# Mutating a helical minibinder against a DUF1273 family protein

The target is a DUF1273 family protein from Alistipes, or possibly one domain of it: MAADWLLLGVEAERNRSVAFTGHQDYDGSADGILRAAVYRLWSEGFRFFLSGMACGFDLAAAEAVLALRGECAGMELVAVVPFAGQPDSFSDADKRRYADVLAAADRTVVLADSYSRGCYYRRNDYLVDHAVRVVAWYIRRNSGTGYTVRRARHQGIEVLNLYEDKMNPTLF

The starting minibinder has 84 residues: MSEKEIKKLVEFFLDEAKELLEEVEEDAKKGKANKEEDEDLLYYLIEKFVEAVNSAENPKKYKKAFKEFLKTVKKIKEILKKVK

This is the structural model for those sequences.
């Protein structure tokens, strides 16, 4: 009875959840279409936007959610942190960017106390397992982003790859 | 976890291992080295594949997949041994 109710609640939240995945060398060139994609998903009923908090696309996507949150009722940023020391190796600029995003996030999920082999893949599996849509900046097959996209597609999760949208501007 | 979900995971991790092998073979032909990244994925796939098979009601159902997975892992390790 109570367990069934909790499982239904978890499933309902997932049904309104979107995960981000993308390369760490993302340069911001698609920020416009990223913001448009986030807004469109909100207009479709999505509310929870999950970022893995890596440099590049993850932080840019988190910032797009934060920028829209004030005008998009019920929109939430969920920071999914692979381990508590994730930004320790970031550049000083990326550490500040990370800290600002983390402080502003509506929720934070920390998956481990410290680094261990596979922690980034565990974070990626968490993202796929807690969302029903993926927004990606995916170019290079042999990457953590590639793994996450393939994992999502294998589960029947729709992946919107913004790199492909950028390469076809006449289609929006 | 249902038996249907376990089957999908076993298939996914086997396919990922085969994709990693193709990548490692291609990189070796080009003289490229991604050893740490390839090893990180390989060890994750080993962990997850074994976990999925061991979660099954009848792990022997996956004997063929397990043999193929181990063969794939062995090939990857042999190639990675040769790169820096």
């Amino acid at each position: 009875m109570a367990a069934d109710w909790l499982l239904l609640g978890v499933e309902a939240e997932r049904n309104r959840s979107v995960a981000f995945t993308g390369h760490q060398d993302y340069d911001g060139s698609a920020d416009g279409i990223l913001r448009a994609a986030v807004y469109r998903l909100w207009s479709e009923g999505f509310r929870f936007f999950l970022s893995g908090m890596a440099c590049g696309f993850d932080l840019a996507a988190a910032e797009a959610v934060l920028a829209l949150r004030g005008e998009c009722a019920g929109m939430e940023l969920v920071a999914v942190v692979p381990f508590a020391g994730q930004p320790d190796s970031f550049s000083d600029a990326d550490k500040r960017r990370y800290a600002d995003v983390l402080a502003a996030a509506d929720r934070t999920v920390v998956l481990a106390d410290s680094y261990s082999r596979g922690c980034y893949y565990r974070r990626n599996d968490y993202l796929v397992d807690h969302a029903v849509r993926v927004v990606a900046w995916y170019i290079r097959r042999n990457s953590g982003t590639g793994y996450t996209v393939r994992r999502a597609r294998h589960q029947g999760i729709e992946v919107l790859n913004l790199y492909e949208d950028k390469m076809n501007p006449t289609l929006f | 976890m249902s038996e249907k979900e376990i089957k999908k995971l076993v298939e996914f991790f086997l396919d990922e291992a085969k994709e990693l092998l193709e990548e490692v073979e291609e990189d070796a032909k080009k003289g490229k080295a991604n050893k740490e990244e390839d090893e990180d994925l390989l060890y994750y796939l080993i962990e997850k594949f074994v976990e999925a098979v061991n979660s099954a009601e009848n792990p022997k159902k996956y004997k063929k997949a397990f043999k193929e997975f181990l063969k794939t892992v062995k090939k990857i390790k042999e190639i990675l041994k040769k790169v820096k």

Two binder helices face a site rich in arginine and tyrosine. On helix 1, Lys8 and Phe12 cover a helical patch formed by the target's Tyr147, Arg150, Arg151 and His154, while glutamates reach Arg150 and the loop residues Arg141 and Asn142. Helix 2 meets the target's Arg117, in another loop, and its helical Tyr121, Arg122 and Asp125.

All structures and outcomes here come from computation, not laboratory measurement. Each design is made from the best one so far, called the reference, and compared with it.

## Phe12Tyr and Asp40Glu

The Phe12Tyr, Asp40Glu design is predicted to bind far less tightly than the reference. Binder Phe12 rests against the target's Tyr147, Arg150, Arg151 and His154, but tyrosine keeps only Arg151 and His154. On helix 2, the longer Glu40 loses the salt bridge to target Arg117. Either loss could matter, and neither mutation is kept.

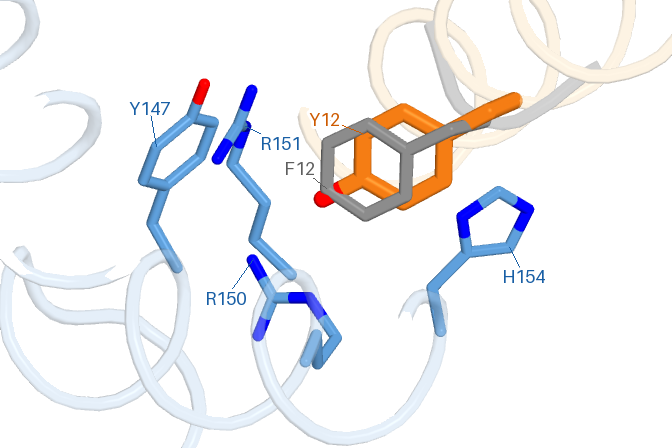
Phe12Tyr, with the old side chain in gray, the new one in orange, and target Tyr147, Arg150, Arg151 and His154 in blue. In every panel, a dashed line is a polar contact in that particular model; only those that persist from model to model count as bonds in the text.

## Glu16Arg and Glu39Asp

Glu16Arg with Glu39Asp brings a predicted loss of affinity. Binder Glu16 forms a salt bridge with target Arg150, whereas arginine puts like charges side by side. That repulsion probably outweighs Asp39's new backbone hydrogen bond to target Arg117 and a new bridge from binder Glu23 to Arg150. The reference stands.

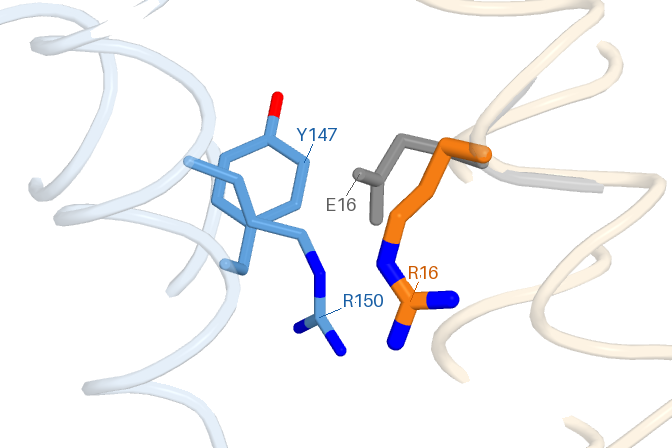
Glu16Arg beside target Tyr147 and Arg150.

## Leu9Phe and Glu39His

Relative to the reference, Leu9Phe and Glu39His leave the modelled association about the same. Binder Leu9 only grazes target Arg151, and phenylalanine merely brushes Arg151 and Gln155. Position 39 makes no lasting contact with either side chain. The pair is not adopted.

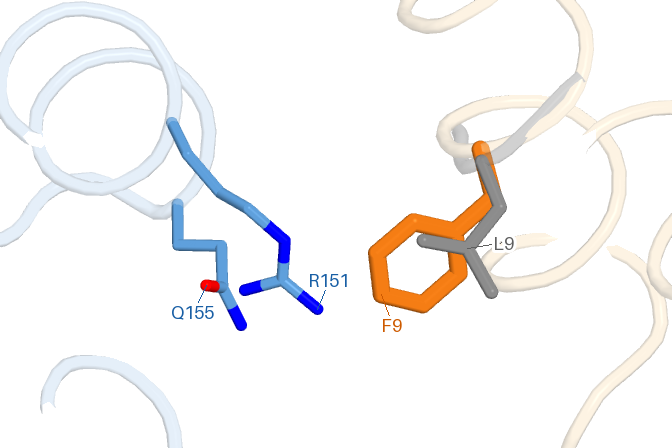
Leu9Phe near target Arg151 and Gln155.

## Leu9Ser, Phe13Trp, Glu23Arg and Tyr44Met

Carrying Leu9Ser, Phe13Trp, Glu23Arg and Tyr44Met, the binder falls far short of the reference in predicted binding. Tyr44, on helix 2, lies against target Tyr121, Arg122 and Asp125 and hydrogen-bonds to Asp125. Methionine has no hydroxyl and touches Tyr121 and Tyr147 instead.

Trp13 also settles against target Tyr147, while binder Phe12 loses that contact and Glu47 loses its salt bridge to target Arg122. Ser9 has no stable partner, and Arg23 stays on target Asn142. The blame cannot be apportioned, and all four are dropped.

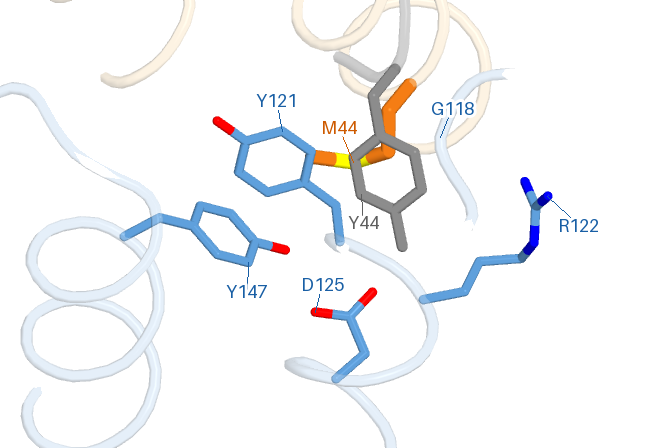
Tyr44Met among target Tyr121, Arg122, Asp125 and Tyr147.

## Phe12His and Leu41Tyr

If Phe12His and Leu41Tyr go in, the reference is expected to remain the better binder by far. Histidine is smaller and more polar than Phe12, and tyrosine is bulkier than the Leu41 that touches target Tyr121. This design cannot be placed reliably on the target, so no new contacts explain the result.

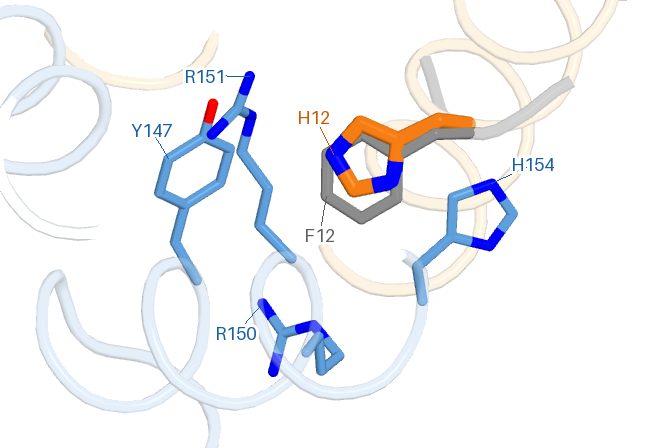
Phe12His with target Tyr147, Arg150, Arg151 and His154.

## Lys8Leu and Asp15Glu

With Lys8Leu and Asp15Glu, affinity is estimated to be higher than the reference's. Like the lysine, binder Leu8 leans on target His154, and it adds a backbone hydrogen bond to that residue. Position 15 has no steady partner before or after, so the uncharged, helix-friendly leucine is the likelier contributor. Both mutations enter the new reference.

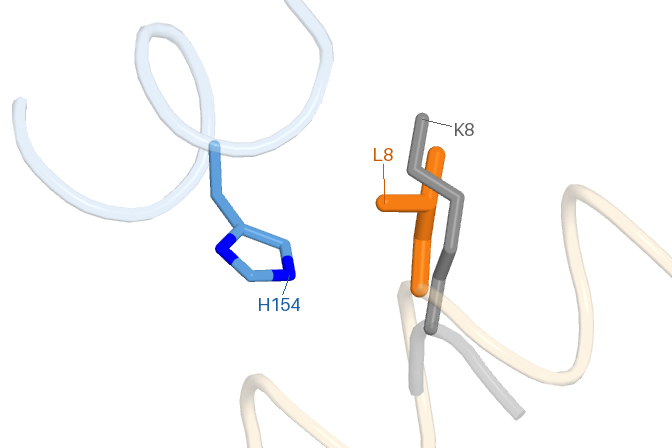
Lys8Leu beside target His154.

## Phe12Tyr and Asp40Glu on the Leu8 background

Added to this reference, Phe12Tyr and Asp40Glu are again predicted to make binding far weaker. This time Tyr12 keeps the phenylalanine's neighbors and hydrogen-bonds to the backbone of target Tyr147, while Glu40 touches target Arg117 without the salt bridge. An added hydrogen bond need not pay, perhaps because burying a hydroxyl strips it of water. The pair is discarded.

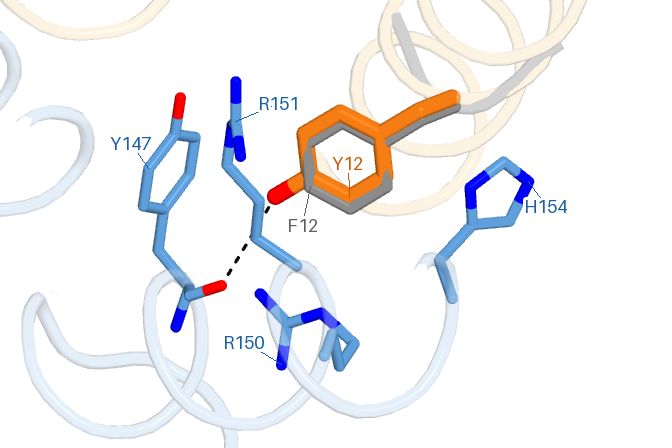
Phe12Tyr amid target Tyr147, Arg150, Arg151 and His154.

## Leu8Ile and Glu23Arg

For Leu8Ile with Glu23Arg, the prediction is little change in affinity. Ile8 preserves both the packing and the backbone hydrogen bond at target His154. Arg23 lies against target Asn142 as the glutamate does, which suggests that charge matters little at position 23. The reference is retained.

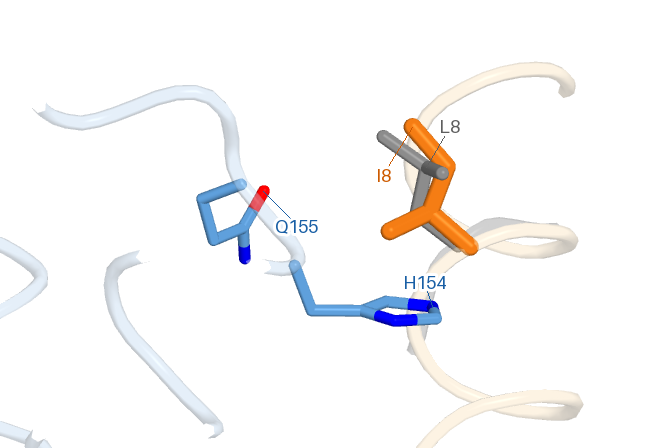
Leu8Ile near target His154 and Gln155.

## Tyr44Met and Glu47Ala

Compared with the reference, Tyr44Met and Glu47Ala greatly weaken the computed association. They remove the ring and hydroxyl that engage target Tyr121, Arg122 and Asp125, along with the carboxylate that pairs with Arg122. Those losses are a plausible cause, but no trustworthy bound arrangement emerges to confirm it. Neither mutation is kept.

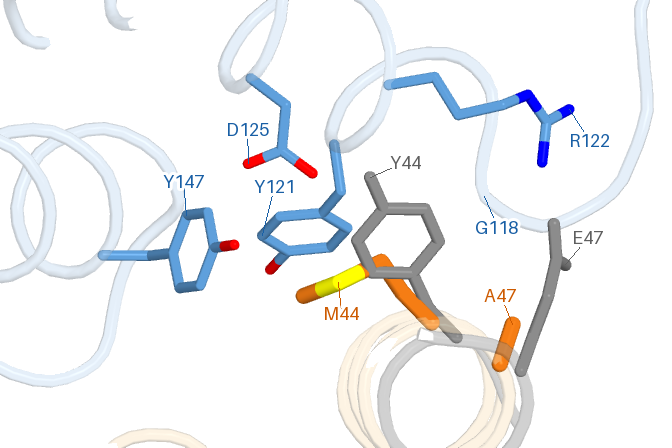
Tyr44Met and Glu47Ala with target Tyr121, Arg122, Asp125 and Tyr147.

## Phe12Tyr, Glu16Ser, Glu19Gln and Glu23Ala

A binder bearing Phe12Tyr, Glu16Ser, Glu19Gln and Glu23Ala underperforms the reference by a wide margin in modelled binding. Ser16 and Gln19 give up salt bridges to target Arg150 and Arg141, respectively, although Gln19 hydrogen-bonds to Arg150. Tyr12 bonds to the backbone of target Tyr147 but leaves Arg150, and Ala23 still touches target Asn142. Lost charge pairing and the altered ring may both contribute, and the set is rejected.

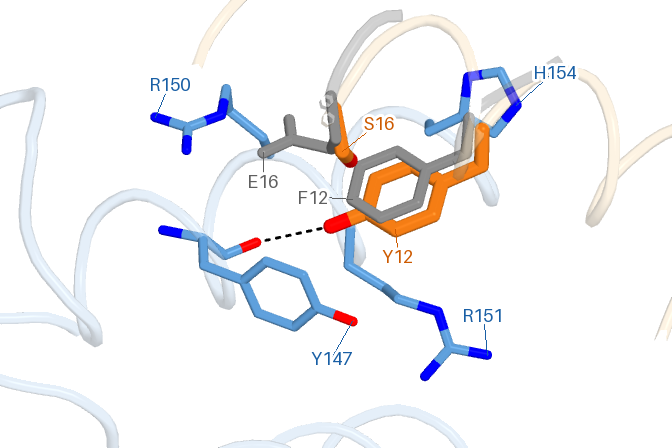
Phe12Tyr and Glu16Ser facing target Tyr147, Arg150, Arg151 and His154.

## Leu20Gln, Glu23Phe, Tyr43Asp and Leu45Tyr

Once Leu20Gln, Glu23Phe, Tyr43Asp and Leu45Tyr are introduced, the reference is overtaken in predicted binding. Phe23 spans target Arg141 and Asn142, where glutamate touches only Asn142. Tyr45 reaches target Tyr147, which the leucine does not, and binder Phe13 now rests there too.

Gln20 makes no lasting contact, Asp43 only skims target Arg117 where the tyrosine lies against it, and binder Glu47 loses its bridge to target Arg122. The added aromatic packing seems to outweigh these costs. All four mutations are carried forward.

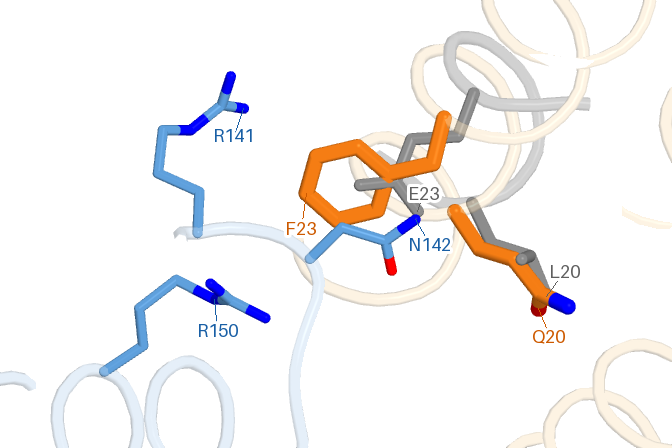
Glu23Phe and Leu20Gln near target Arg141, Asn142 and Arg150.

## Phe12Leu and Glu19Phe

The affinity of the Phe12Leu, Glu19Phe design is estimated to be far below the reference's. Leu12 holds target Arg151 and His154 but misses Tyr147 and Arg150, hinting that hydrophobicity alone cannot replace the ring. Phe19 trades a salt bridge with target Arg141 for packing against Arg150. The reference is unchanged.

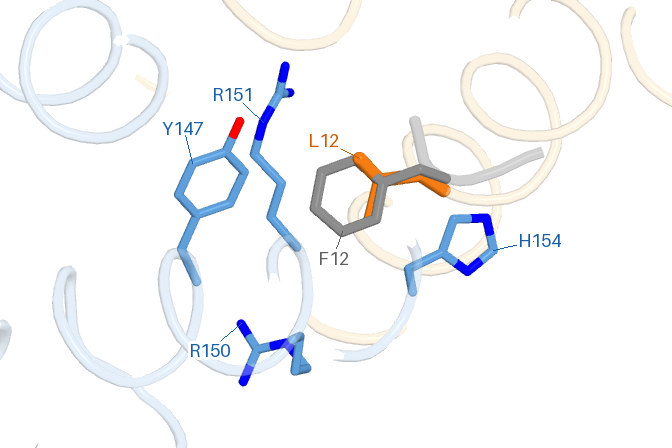
Phe12Leu among target Tyr147, Arg150, Arg151 and His154.

## Leu8Lys and Phe23Ile

Taken together, Leu8Lys and Phe23Ile are expected to loosen binding greatly. Lys8 keeps the backbone hydrogen bond to target His154 but no longer nestles against it, consistent with the earlier result for leucine. Ile23 still touches target Arg141 and Asn142, so any cost of losing the ring is not evident from its contacts. Both are dropped.

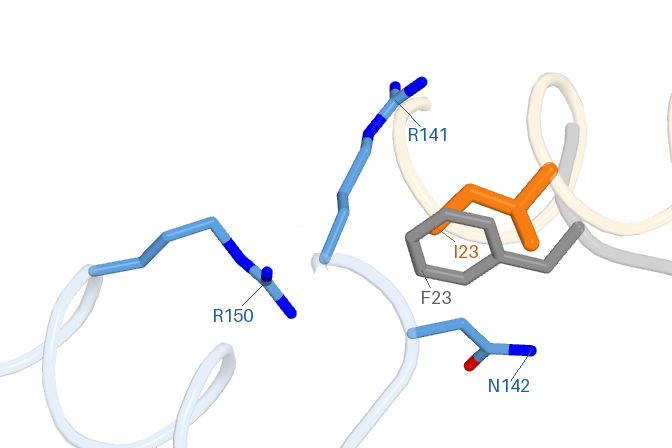
Phe23Ile beside target Arg141, Asn142 and Arg150.

## Leu9Phe and Phe13Tyr

Leu9Phe with Phe13Tyr yields a predicted gain in affinity. Tyr13 keeps its ring against target Tyr147 and adds hydrogen bonds to Tyr147 and Arg151. Phe9 lies against target Arg151 and Gln155, whereas leucine hardly reaches Arg151. Because Leu9Phe makes little difference in its earlier pairing, the gain may come from the new hydroxyl or from the two rings together. This design becomes the reference.

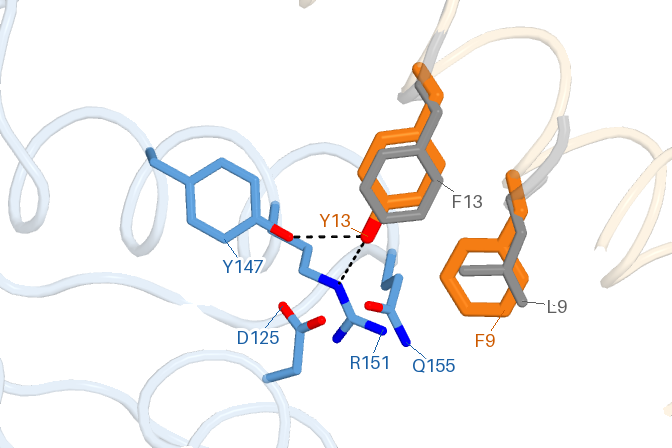
Phe13Tyr and Leu9Phe with target Asp125, Tyr147, Arg151 and Gln155.

## Phe9Trp and Asp40Glu

Against the reference, Phe9Trp and Asp40Glu scarcely alter the modelled association, and they are not adopted. Trp9 covers target Arg151 and Gln155 just as phenylalanine does. Glu40 exchanges its salt bridge with target Arg117 for a hydrogen bond to the backbone of target Gly118. Its apparent tolerance here points to Phe12Tyr as the main liability in their shared designs, though the backgrounds differ.

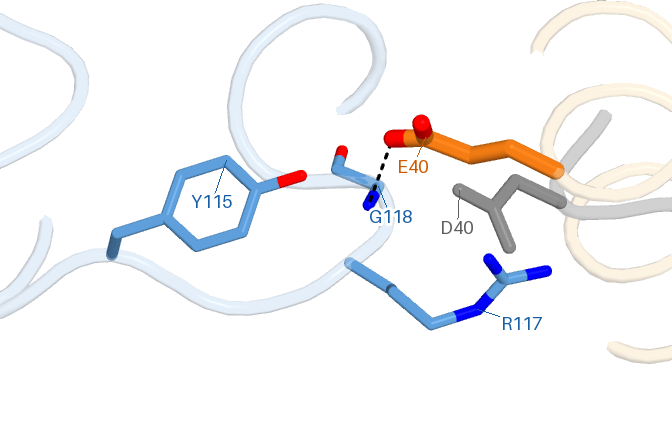
Asp40Glu near target Tyr115, Arg117 and Gly118.

## Glu11Lys, Phe23Val, Asp40Pro and Leu41Arg

With Glu11Lys, Phe23Val, Asp40Pro and Leu41Arg, the binder trails the reference in predicted binding. Lys11 loses a faint contact with target His154, and the small Val23 no longer reaches target Arg141. Pro40 forfeits the salt bridge to target Arg117 and may strain helix 2. Arg41 gains hydrogen bonds to target Tyr121, Asn142 and the Ser143 backbone, apparently too little compensation. The reference stays.

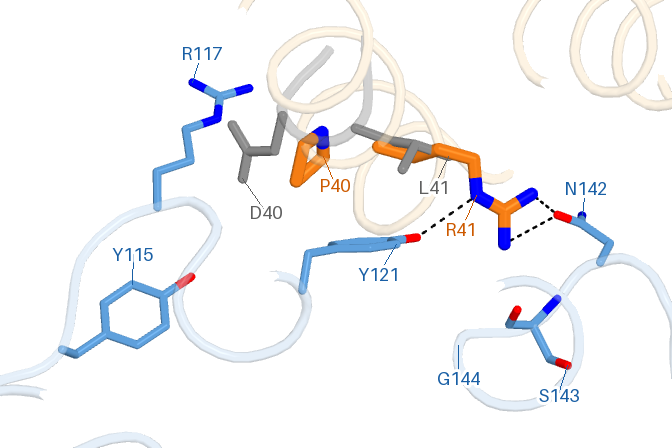
Leu41Arg and Asp40Pro among target Arg117, Tyr121, Asn142 and Ser143.

## Phe9Gln and Phe23Ser

If Phe9Gln and Phe23Ser are made, the reference remains much the stronger predicted binder. Gln9 only brushes target Arg151 and leaves Gln155. Ser23 hydrogen-bonds to target Asn142 but gives up the packing across that loop, and binder Glu22 loses a salt bridge to target Arg141. These polar side chains seem unable to replace the surface that the rings cover.

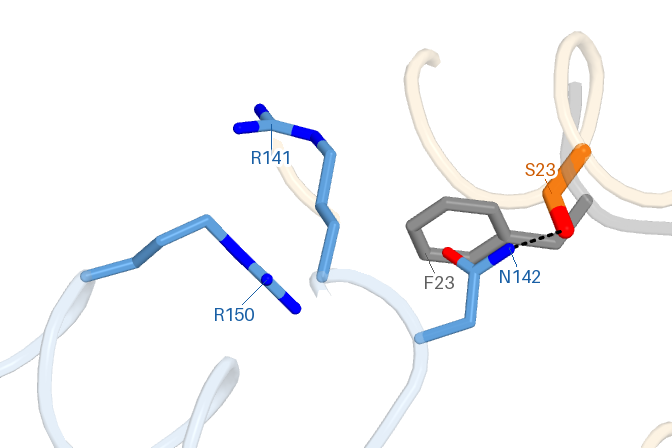
Phe23Ser beside target Arg141, Asn142 and Arg150.

## Glu19Asp and Tyr44Ala

Affinity with Glu19Asp and Tyr44Ala is estimated to be far lower than the reference's. Asp19 keeps the salt bridge to target Arg141, although binder Glu22 loses its own. Ala44 touches only target Tyr121, abandoning Arg122 and Asp125. New bridges from binder Glu39 to target Arg117 and binder Lys48 to Asp125 do not rescue the design. Removing the tyrosine is the likelier cause, and neither mutation is kept.

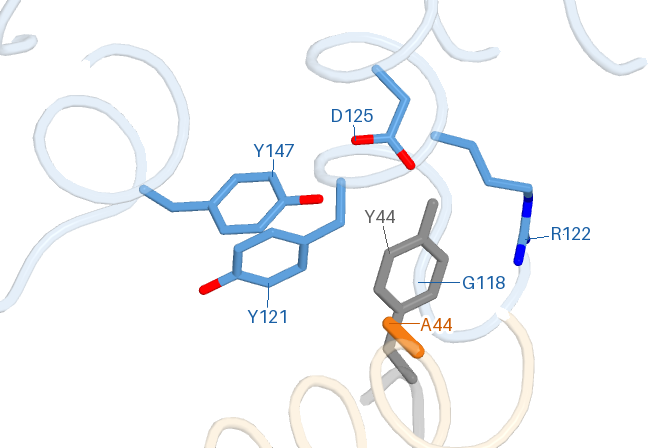
Tyr44Ala among target Tyr121, Arg122, Asp125 and Tyr147.

## The final design

The best design overall is the reference established by Leu9Phe and Phe13Tyr: MSEKEIKLFVEFYLEEAKEQLEFVEEDAKKGKANKEEDEDLLDYYIEKFVEAVNSAENPKKYKKAFKEFLKTVKKIKEILKKVK

It also carries Lys8Leu, Asp15Glu, Leu20Gln, Glu23Phe, Tyr43Asp and Leu45Tyr. It is predicted to bind far better than the starting minibinder, and its interface is modelled with confidence.

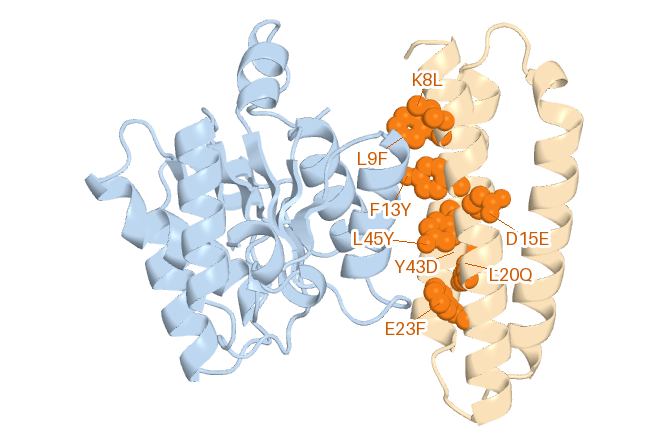
The final complex, with the target in pale blue, the binder in pale orange, and side chains that differ from the start as orange spheres.

## What this target wants from a binder

The predictions favor two aromatic anchors: Phe12 against target Tyr147, Arg150, Arg151 and His154, and Tyr44 against target Tyr121, Arg122 and Asp125. Every design that replaces either fares far worse, though always with other mutations present.

Around these anchors, they favor leucine or isoleucine at binder position 8 for target His154, a large ring at 9 for Arg151 and Gln155, tyrosines at 13 and 45 for Tyr147, and phenylalanine at 23 for Arg141 and Asn142. These preferences are inferred from combined mutations.

Acidic binder residues complete the modelled interface by pairing with target arginines: Glu16 with Arg150, Glu19 and Glu22 with Arg141, and Asp40 and Asp43 with Arg117. Position 40 appears to tolerate glutamate in at least one setting. The predictions argue against placing positive charge at 16, stripping the acids from helix 1, or trading the interface rings for small or polar side chains, even when a new hydrogen bond appears.